Student: I have two sequences, and the first is the target, nitrilotriacetate monooxygenase component B from Pseudomonadota: MVTAGRPAFSAPTSADTPFDQRDFRRALGRFGTGVAVVTTICAQGTRVGMTVTSFNTVSLHPPLVLFSVDRRARSLPHFLSAEAYAVNVLADHQEYLSNRFAKASSDKWQGVSHGQGRANIPLLLDAVAHFECVPYAHYEGGDHLIMVGEVQRYAYQADRPPLIFLDGSYRSLAENGASAVEWPLSLHY
The second is the 67-residue binder that serves as the starting parent: EIYDADDLSYEELKEFAKEVLLEKLGDKKGNAKILSYGFESMGLFRVSVAVEYELDGKKKEYVVMFR
Where do they meet?

Tutor: Mostly along the binder's strands. Binder Phe39 lies on the target's Asp70 and Arg72, while binder Met42 and Phe45 cover a greasier patch around the target's Phe165. Binder Glu40, Glu52 and Glu61 face a basic stretch containing the target's Arg74 and Lys108. Near the binder's start, acidic residues approach the target's Arg22. Everything here is computed: the structures are predicted, and each effect is called from the prediction model's own confidence in the interface, with no laboratory test behind it.

Student: Start with E40K. Glu40 sits mid-strand, packing on the target's Met50, Ala102, Lys103 and Ala104, hydrogen-bonding to Ser75 and to the backbone of Arg74 and Ser75, and pairing with Lys108. What does lysine do there?

Tutor: It brings a large predicted loss, so the parent is unchanged. The model no longer settles on a confident placement, so there are no new contacts to read. A likely reason is charge: lysine puts a positive group where glutamate had been pairing with one.

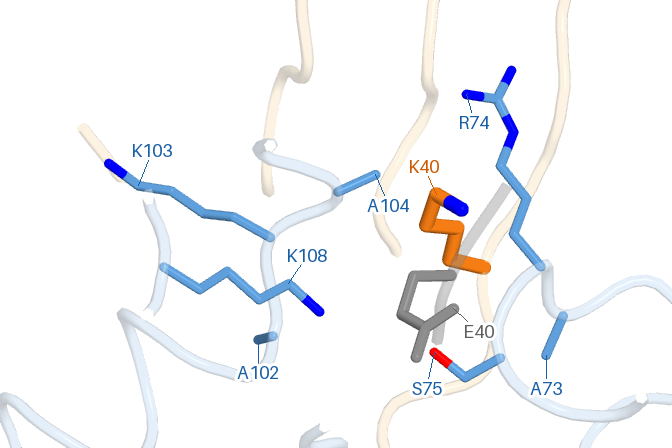
Close-up of E40K, with the old side chain gray, the new one orange and the target's residues blue, among them Arg74, Ser75, Ala102 and Lys108. Only one of the repeated predictions is pictured each time, with dashes for its possible hydrogen bonds; a bond that most other predictions lack is treated as absent in the text.

Student: The next mutant is D6Y/E40D/R46F. Asp6 has a salt bridge with the target's Arg22, Glu40 has the contacts we just listed, and Arg46 hydrogen-bonds to the backbone of the target's Gly168. Does shortening the acid at 40 work better than reversing it?

Tutor: This mutant can't tell us. It shows a large predicted loss, again without a trustworthy pose, and three substitutions changed together. Aspartate keeps the charge at 40, but its share of the damage can't be separated from that of the other two.

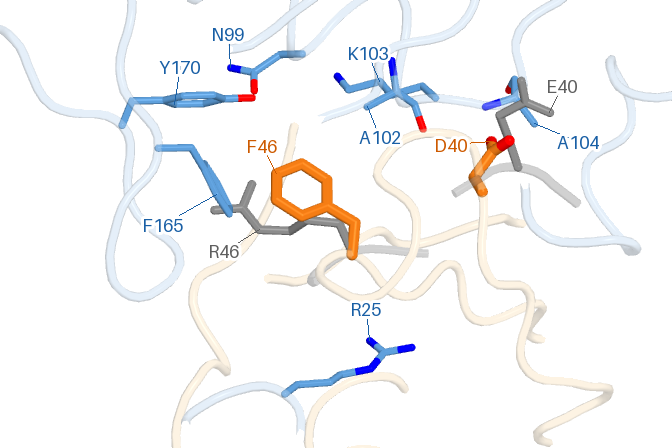
Close-up of E40D and R46F, with the target's Ala102, Lys103, Phe165 and Tyr170 among the residues drawn.

Student: Now F39Y alone. Phe39 packs on the target's Asp70 and Arg72, and its backbone pairs with that of Arg74. Would a hydroxyl matter?

Tutor: Hardly: there is no predicted change, and the parent stays as it was. Tyr39 keeps the packing and the backbone pairing, and adds a hydrogen bond to the target's Asp70. The ring seems to do most of the work, with the extra polar contact adding nothing the model rewards.

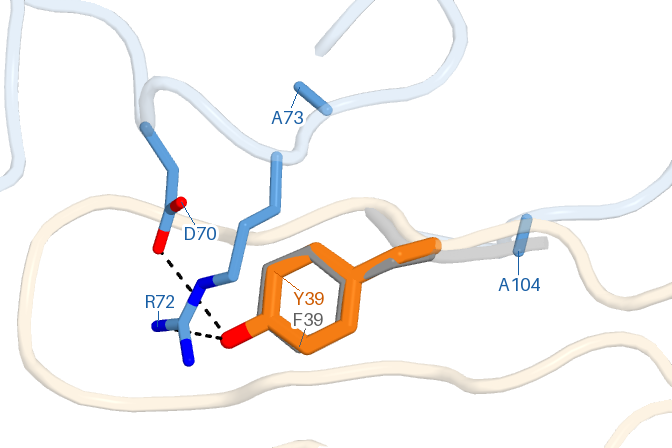
Close-up of F39Y beside the target's Asp70, Arg72, Ala73 and Ala104.

Student: Then A5M/D7N/I34V. Ala5 and Ile34 have no steady contact with the target. Asp7 hydrogen-bonds to the backbone of the target's Gln21 but sits close to Asp20, another acid.

Tutor: This mutant shows a predicted gain, and all three substitutions carry forward into a new parent. Met5 now packs on the target's Arg25. Asn7 hydrogen-bonds to Asp20 and to the backbone of Gln21 and Arg22. Val34 still touches nothing steadily. Nearby, the backbone of binder Asp6 gains a hydrogen bond to Arg25, while binder Asp4 loses its salt bridge with Arg22. Removing the like charge beside Asp20 is a plausible help, but the three were never tested apart.

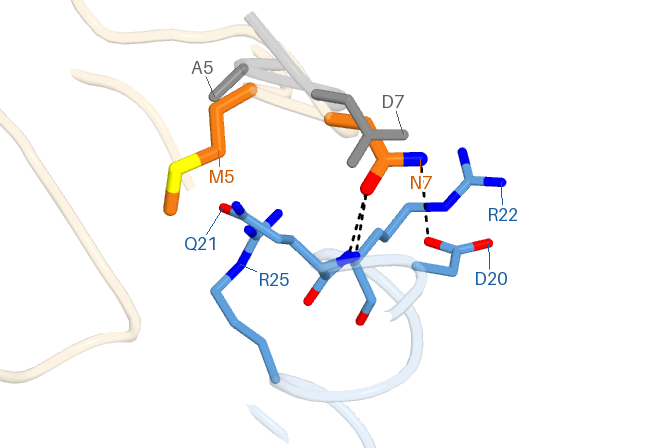
Close-up of D7N and A5M, with the target's Asp20, Gln21, Arg22 and Arg25.

Student: On that parent, take Y37F/F45L/A50R. Tyr37 only grazes the target's Arg74, Phe45 packs on Leu28, Gly29 and Phe165, and Ala50 rests on Ala104.

Tutor: A large predicted loss, so none of them is kept. Phe37 gains a backbone hydrogen bond to Arg74. Leu45 packs on Arg25 and Phe165 but leaves Leu28 and Gly29, though neighboring Leu44 now reaches Leu28. Arg50 still packs on Ala104 and hydrogen-bonds to its backbone, yet it lies near the target's Arg74. Binder Glu61 loses its salt bridge with that same arginine, and Glu40 loses its contacts with Ala102 and the Arg74 backbone. Crowding two positive charges together may be part of the problem, but the trio can't be untangled.

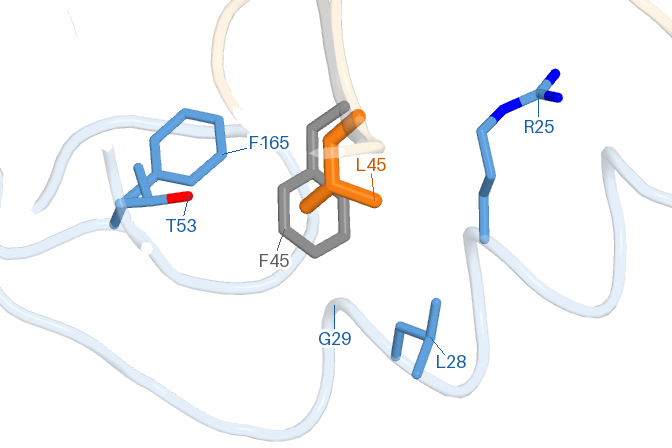
Close-up of F45L, with the target's Arg25, Leu28, Gly29, Thr53 and Phe165.

Student: What about M65F? Met65, on the last strand, packs on the target's Ala102 and Lys103.

Tutor: A predicted loss; methionine stays. Phe65 still packs on Lys103 but no longer on Ala102, and Glu40 lets go of Ala102 too. The bulkier, stiffer ring may simply suit this spot less well than a flexible methionine.

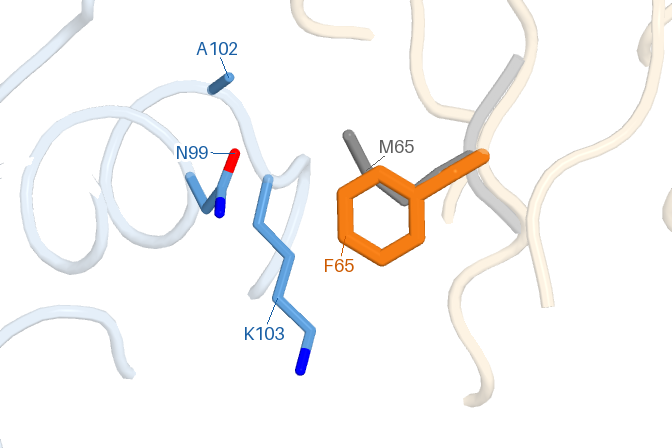
Close-up of M65F beside the target's Asn99, Ala102 and Lys103.

Student: G43L puts a side chain where there was none. Gly43 sits at the end of a strand, just grazing the target's Thr53, Thr51 and His144.

Tutor: That is a predicted loss as well, and glycine remains. Leu43 does pack on His144, Ser41 picks up packing on Asp70, and the backbone of Leu44 bonds to Arg25. Against that, Glu40 loses its hydrogen bond to the Arg74 backbone and its packing on Ala102. One possible reason is that leucine offers nothing polar to a neighborhood with several polar groups.

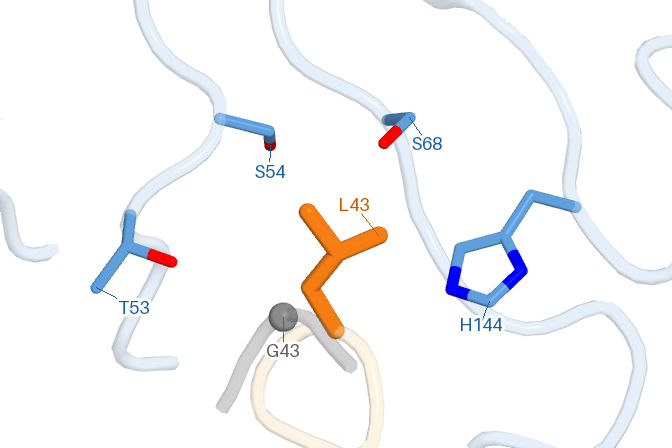
Close-up of G43L, with the target's Thr53, Ser54, Ser68 and His144.

Student: Next, E40A/L44M/R46Y. Glu40 has its full set of contacts, Leu44 lightly brushes Arg25, Leu28 and His144, and Arg46 holds the Gly168 backbone.

Tutor: Another predicted loss, and the parent stands. Ala40 keeps only the packing on the target's Ala104. Met44 packs on Arg25 and His144, and Tyr46 packs on Phe165 but gives up the Gly168 bond. Alanine can't replace glutamate's charge or hydrogen bonds, which probably hurts, although the other two substitutions may contribute.

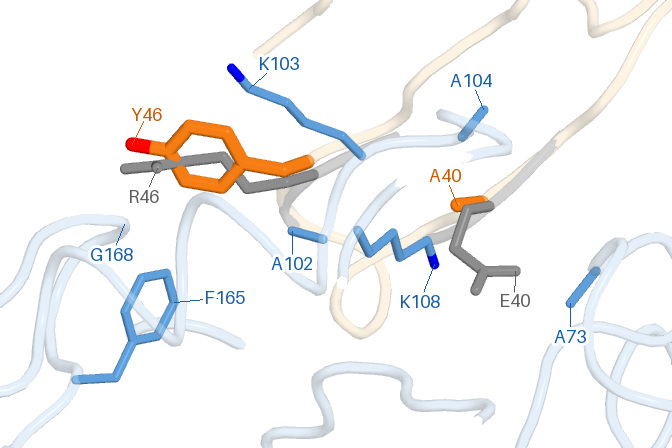
Close-up of E40A and R46Y, with the target's Ala104, Lys108, Phe165 and Gly168 among the residues drawn.

Student: Consider N7Q/Y10R/R46F. Asn7 has its bonds to Asp20 and to the backbone of Gln21 and Arg22, Tyr10 packs on Arg72 from the helix, and Arg46 is as before.

Tutor: The result is a large predicted loss, despite some attractive new contacts. Arg10 forms a salt bridge with the target's Asp70 and still packs on Arg72, and Phe46 packs on Phe165. Asp4 regains its pairing with Arg22, and Glu61 packs on Ser106. But Gln7 holds nothing steadily, the backbone bond from Asp6 to Arg25 goes, and so does the one from residue 46 to Gly168. The lost hydrogen bonds may outweigh the gains; which substitution matters most is unknown.

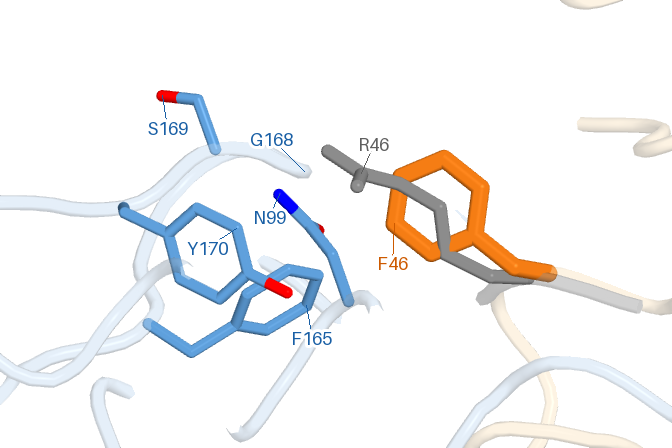
Close-up of R46F, with the target's Asn99, Phe165, Gly168, Ser169 and Tyr170.

Student: Can we look at position 46 by itself? R46E swaps a positive side chain for a negative one.

Tutor: Here the cause is isolated, and it is a predicted loss. Glu46 only skims the target's Ala102, with the Gly168 backbone bond gone. Glu40 also leaves Ala102 and Val63 leaves Lys103, while Asp4 pairs with Arg22 again. Losing that hydrogen bond is the simplest explanation.

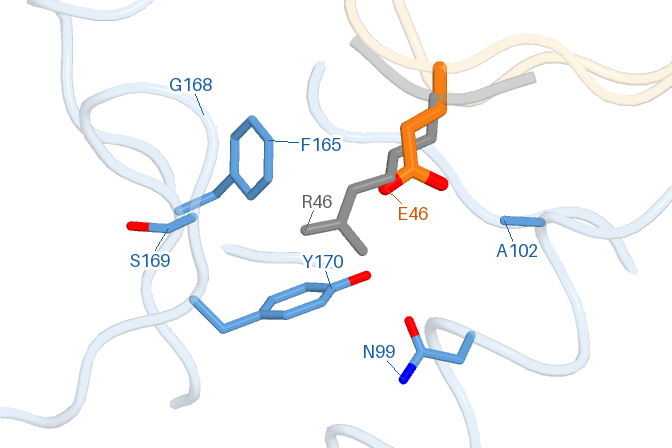
Close-up of R46E, with the target's Ala102, Phe165, Gly168 and Tyr170 among the residues drawn.

Student: And A50W, replacing the small Ala50 that packs on the target's Ala104?

Tutor: One substitution, and a large predicted loss. Trp50 packs on both Arg74 and Ala104, so it gains surface. Yet binder Glu52 and Glu61 both lose their salt bridges with Arg74, and Glu40 loses Ala102. Most likely the big ring system occupies space that Arg74 needs to meet those acids.

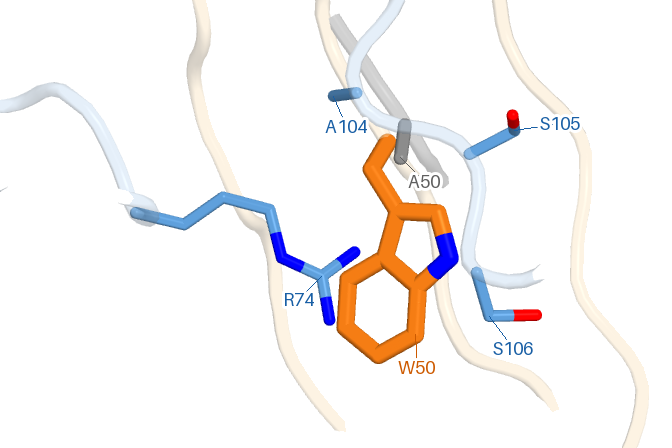
Close-up of A50W beside the target's Arg74, Ala104, Ser105 and Ser106.

Student: Now M42Y/F45Y/M65K. Met42 packs on the target's Thr51, Thr53, Phe165 and Tyr170, Phe45 on Leu28, Gly29 and Phe165, and Met65 on Ala102 and Lys103.

Tutor: A large predicted loss, with no reliable pose to inspect. All three substitutions add polarity to greasy contacts, and Lys65 would sit near the target's Lys103, so some penalty is unsurprising. The blame can't be divided.

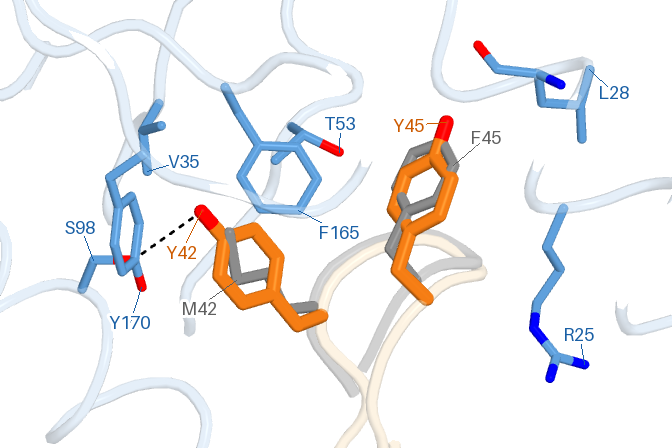
Close-up of M42Y and F45Y, with the target's Leu28, Thr53, Phe165 and Tyr170 among the residues drawn.

Student: Return to Gly43 with G43N. Does a small polar side chain behave differently from leucine?

Tutor: It does: this is a predicted gain, and G43N joins the parent. Asn43 packs on the target's Val52 and Ser54, and hydrogen-bonds to Ser54 and Ser68 and to the backbone of Thr53, Ser54 and Ser68. Leu44 also packs on Arg25, and Arg46 on Phe165. The amide probably suits these polar partners in a way leucine couldn't.

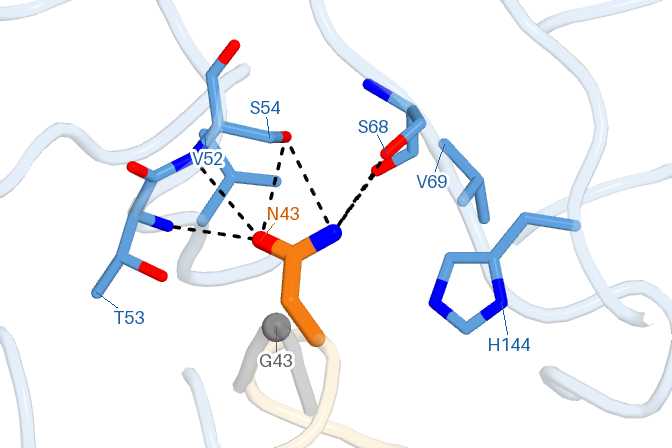
Close-up of G43N, with the target's Val52, Thr53, Ser54, Ser68 and His144 among the residues drawn.

Student: With that parent, try N7D/F39Y/R46P. Asn7 and Phe39 have their earlier contacts, and Arg46 now touches both Phe165 and the Gly168 backbone.

Tutor: A large predicted loss; the parent holds. Asp7 keeps a bond to the Arg22 backbone but again crowds Asp20 with like charge. Tyr39 retains its packing and backbone pairing. Pro46 scarcely reaches Phe165 and drops Gly168. Met42 and Asn43 gain backbone bonds to Thr53 and His144, and Met42 packs on Ala102, while Glu40 loses Ala102 and the Ser75 backbone, and Asn43 loses Val52. F39Y was neutral alone in an earlier parent, so suspicion falls on the other two, without proof.

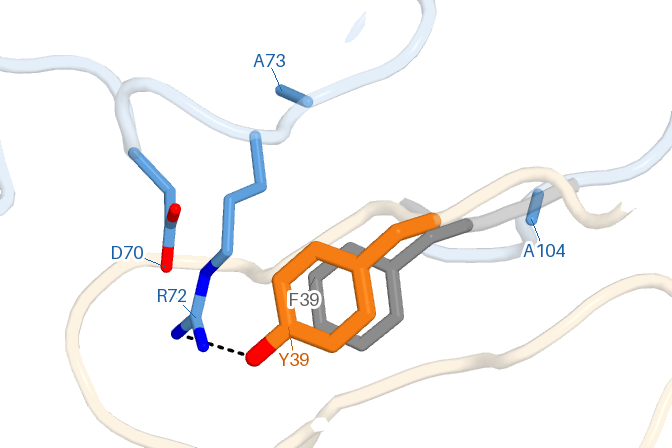
Close-up of F39Y beside the target's Asp70, Arg72, Ala73 and Ala104.

Student: R46F has only appeared in company. What happens alone?

Tutor: A predicted loss, even though Phe46 packs on both Phe165 and Tyr170. The Gly168 bond disappears, Asn43 leaves Val52, and Val63 leaves Lys103. Added aromatic packing apparently doesn't repay the missing hydrogen bond.

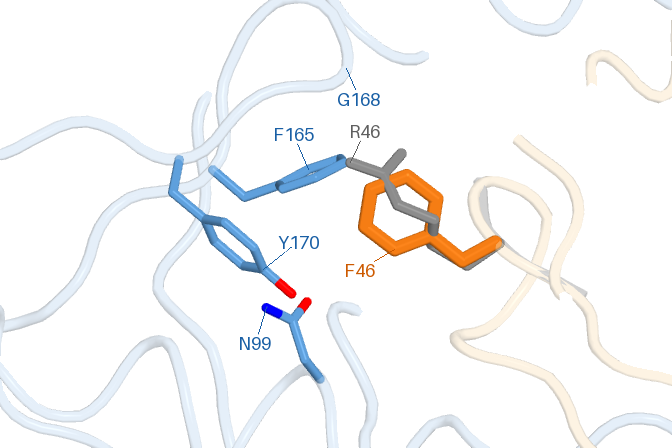
Close-up of R46F, with the target's Asn99, Phe165, Gly168 and Tyr170.

Student: And D6Q? Asp6 pairs with the target's Arg22 and bonds to Arg25 through its backbone.

Tutor: No predicted change, so the parent keeps aspartate. Gln6 retains the backbone bond but not the salt bridge, and binder Asp4 picks up Arg22 instead. One acid seems able to cover for the other.

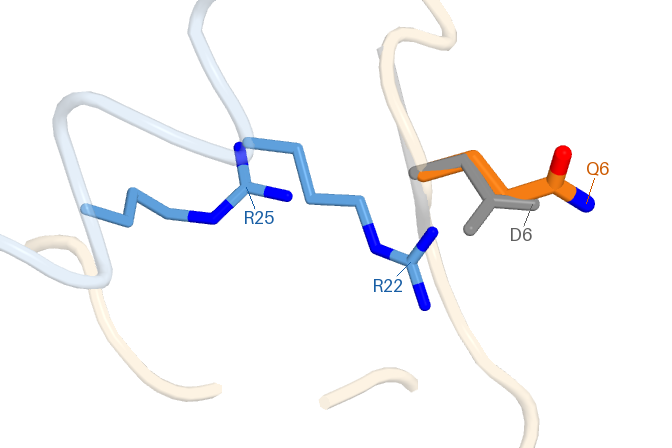
Close-up of D6Q beside the target's Arg22 and Arg25.

Student: So which design comes out on top?

Tutor: The one carrying A5M/D7N/I34V and G43N, a large predicted gain over the start: EIYDMDNLSYEELKEFAKEVLLEKLGDKKGNAKVLSYGFESMNLFRVSVAVEYELDGKKKEYVVMFR

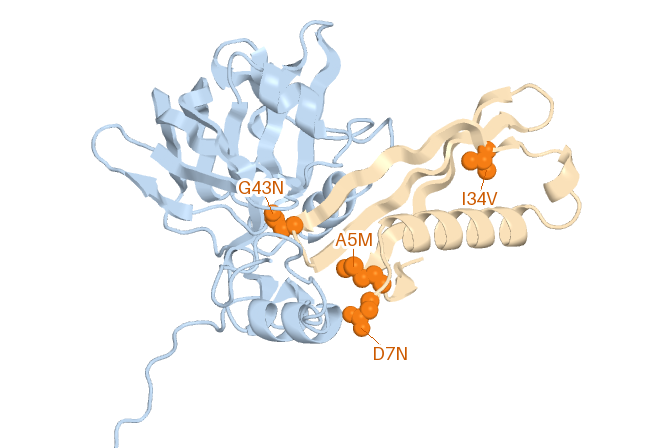
The whole final complex, with the target pale blue, the binder pale orange and the side chains that differ from the start shown as orange spheres.

Student: What does this target want from a binder, then?

Tutor: The predictions favor a greasy center framed by well-placed polar groups. Position 40 favors glutamate, which meets Ser75 and Lys108; lysine is clearly disfavored there, while the alanine and aspartate tests were mixed with other changes. Position 43 favors asparagine over glycine, and glycine over leucine. Position 46 favors arginine: glutamate and phenylalanine each lose alone, and every replacement with a readable pose drops the Gly168 bond.

At 39, an aromatic ring is what counts, with phenylalanine and tyrosine equivalent when compared directly. Position 65 prefers methionine to phenylalanine. Methionine at 42 and phenylalanine at 45 look sensible against the Phe165 patch, though their replacements were only tried in groups. Keep 50 small, so that Glu52 and Glu61 can reach Arg74; tryptophan there is costly. Near the binder's start, asparagine at 7 is favored as part of a group, and an acid at 4 or 6 can serve Arg22.

Above all, avoid placing positive charge beside Arg74, Lys103 and Lys108, or trading a specific hydrogen bond for mere bulk. Whether any of these designs binds in reality remains unknown.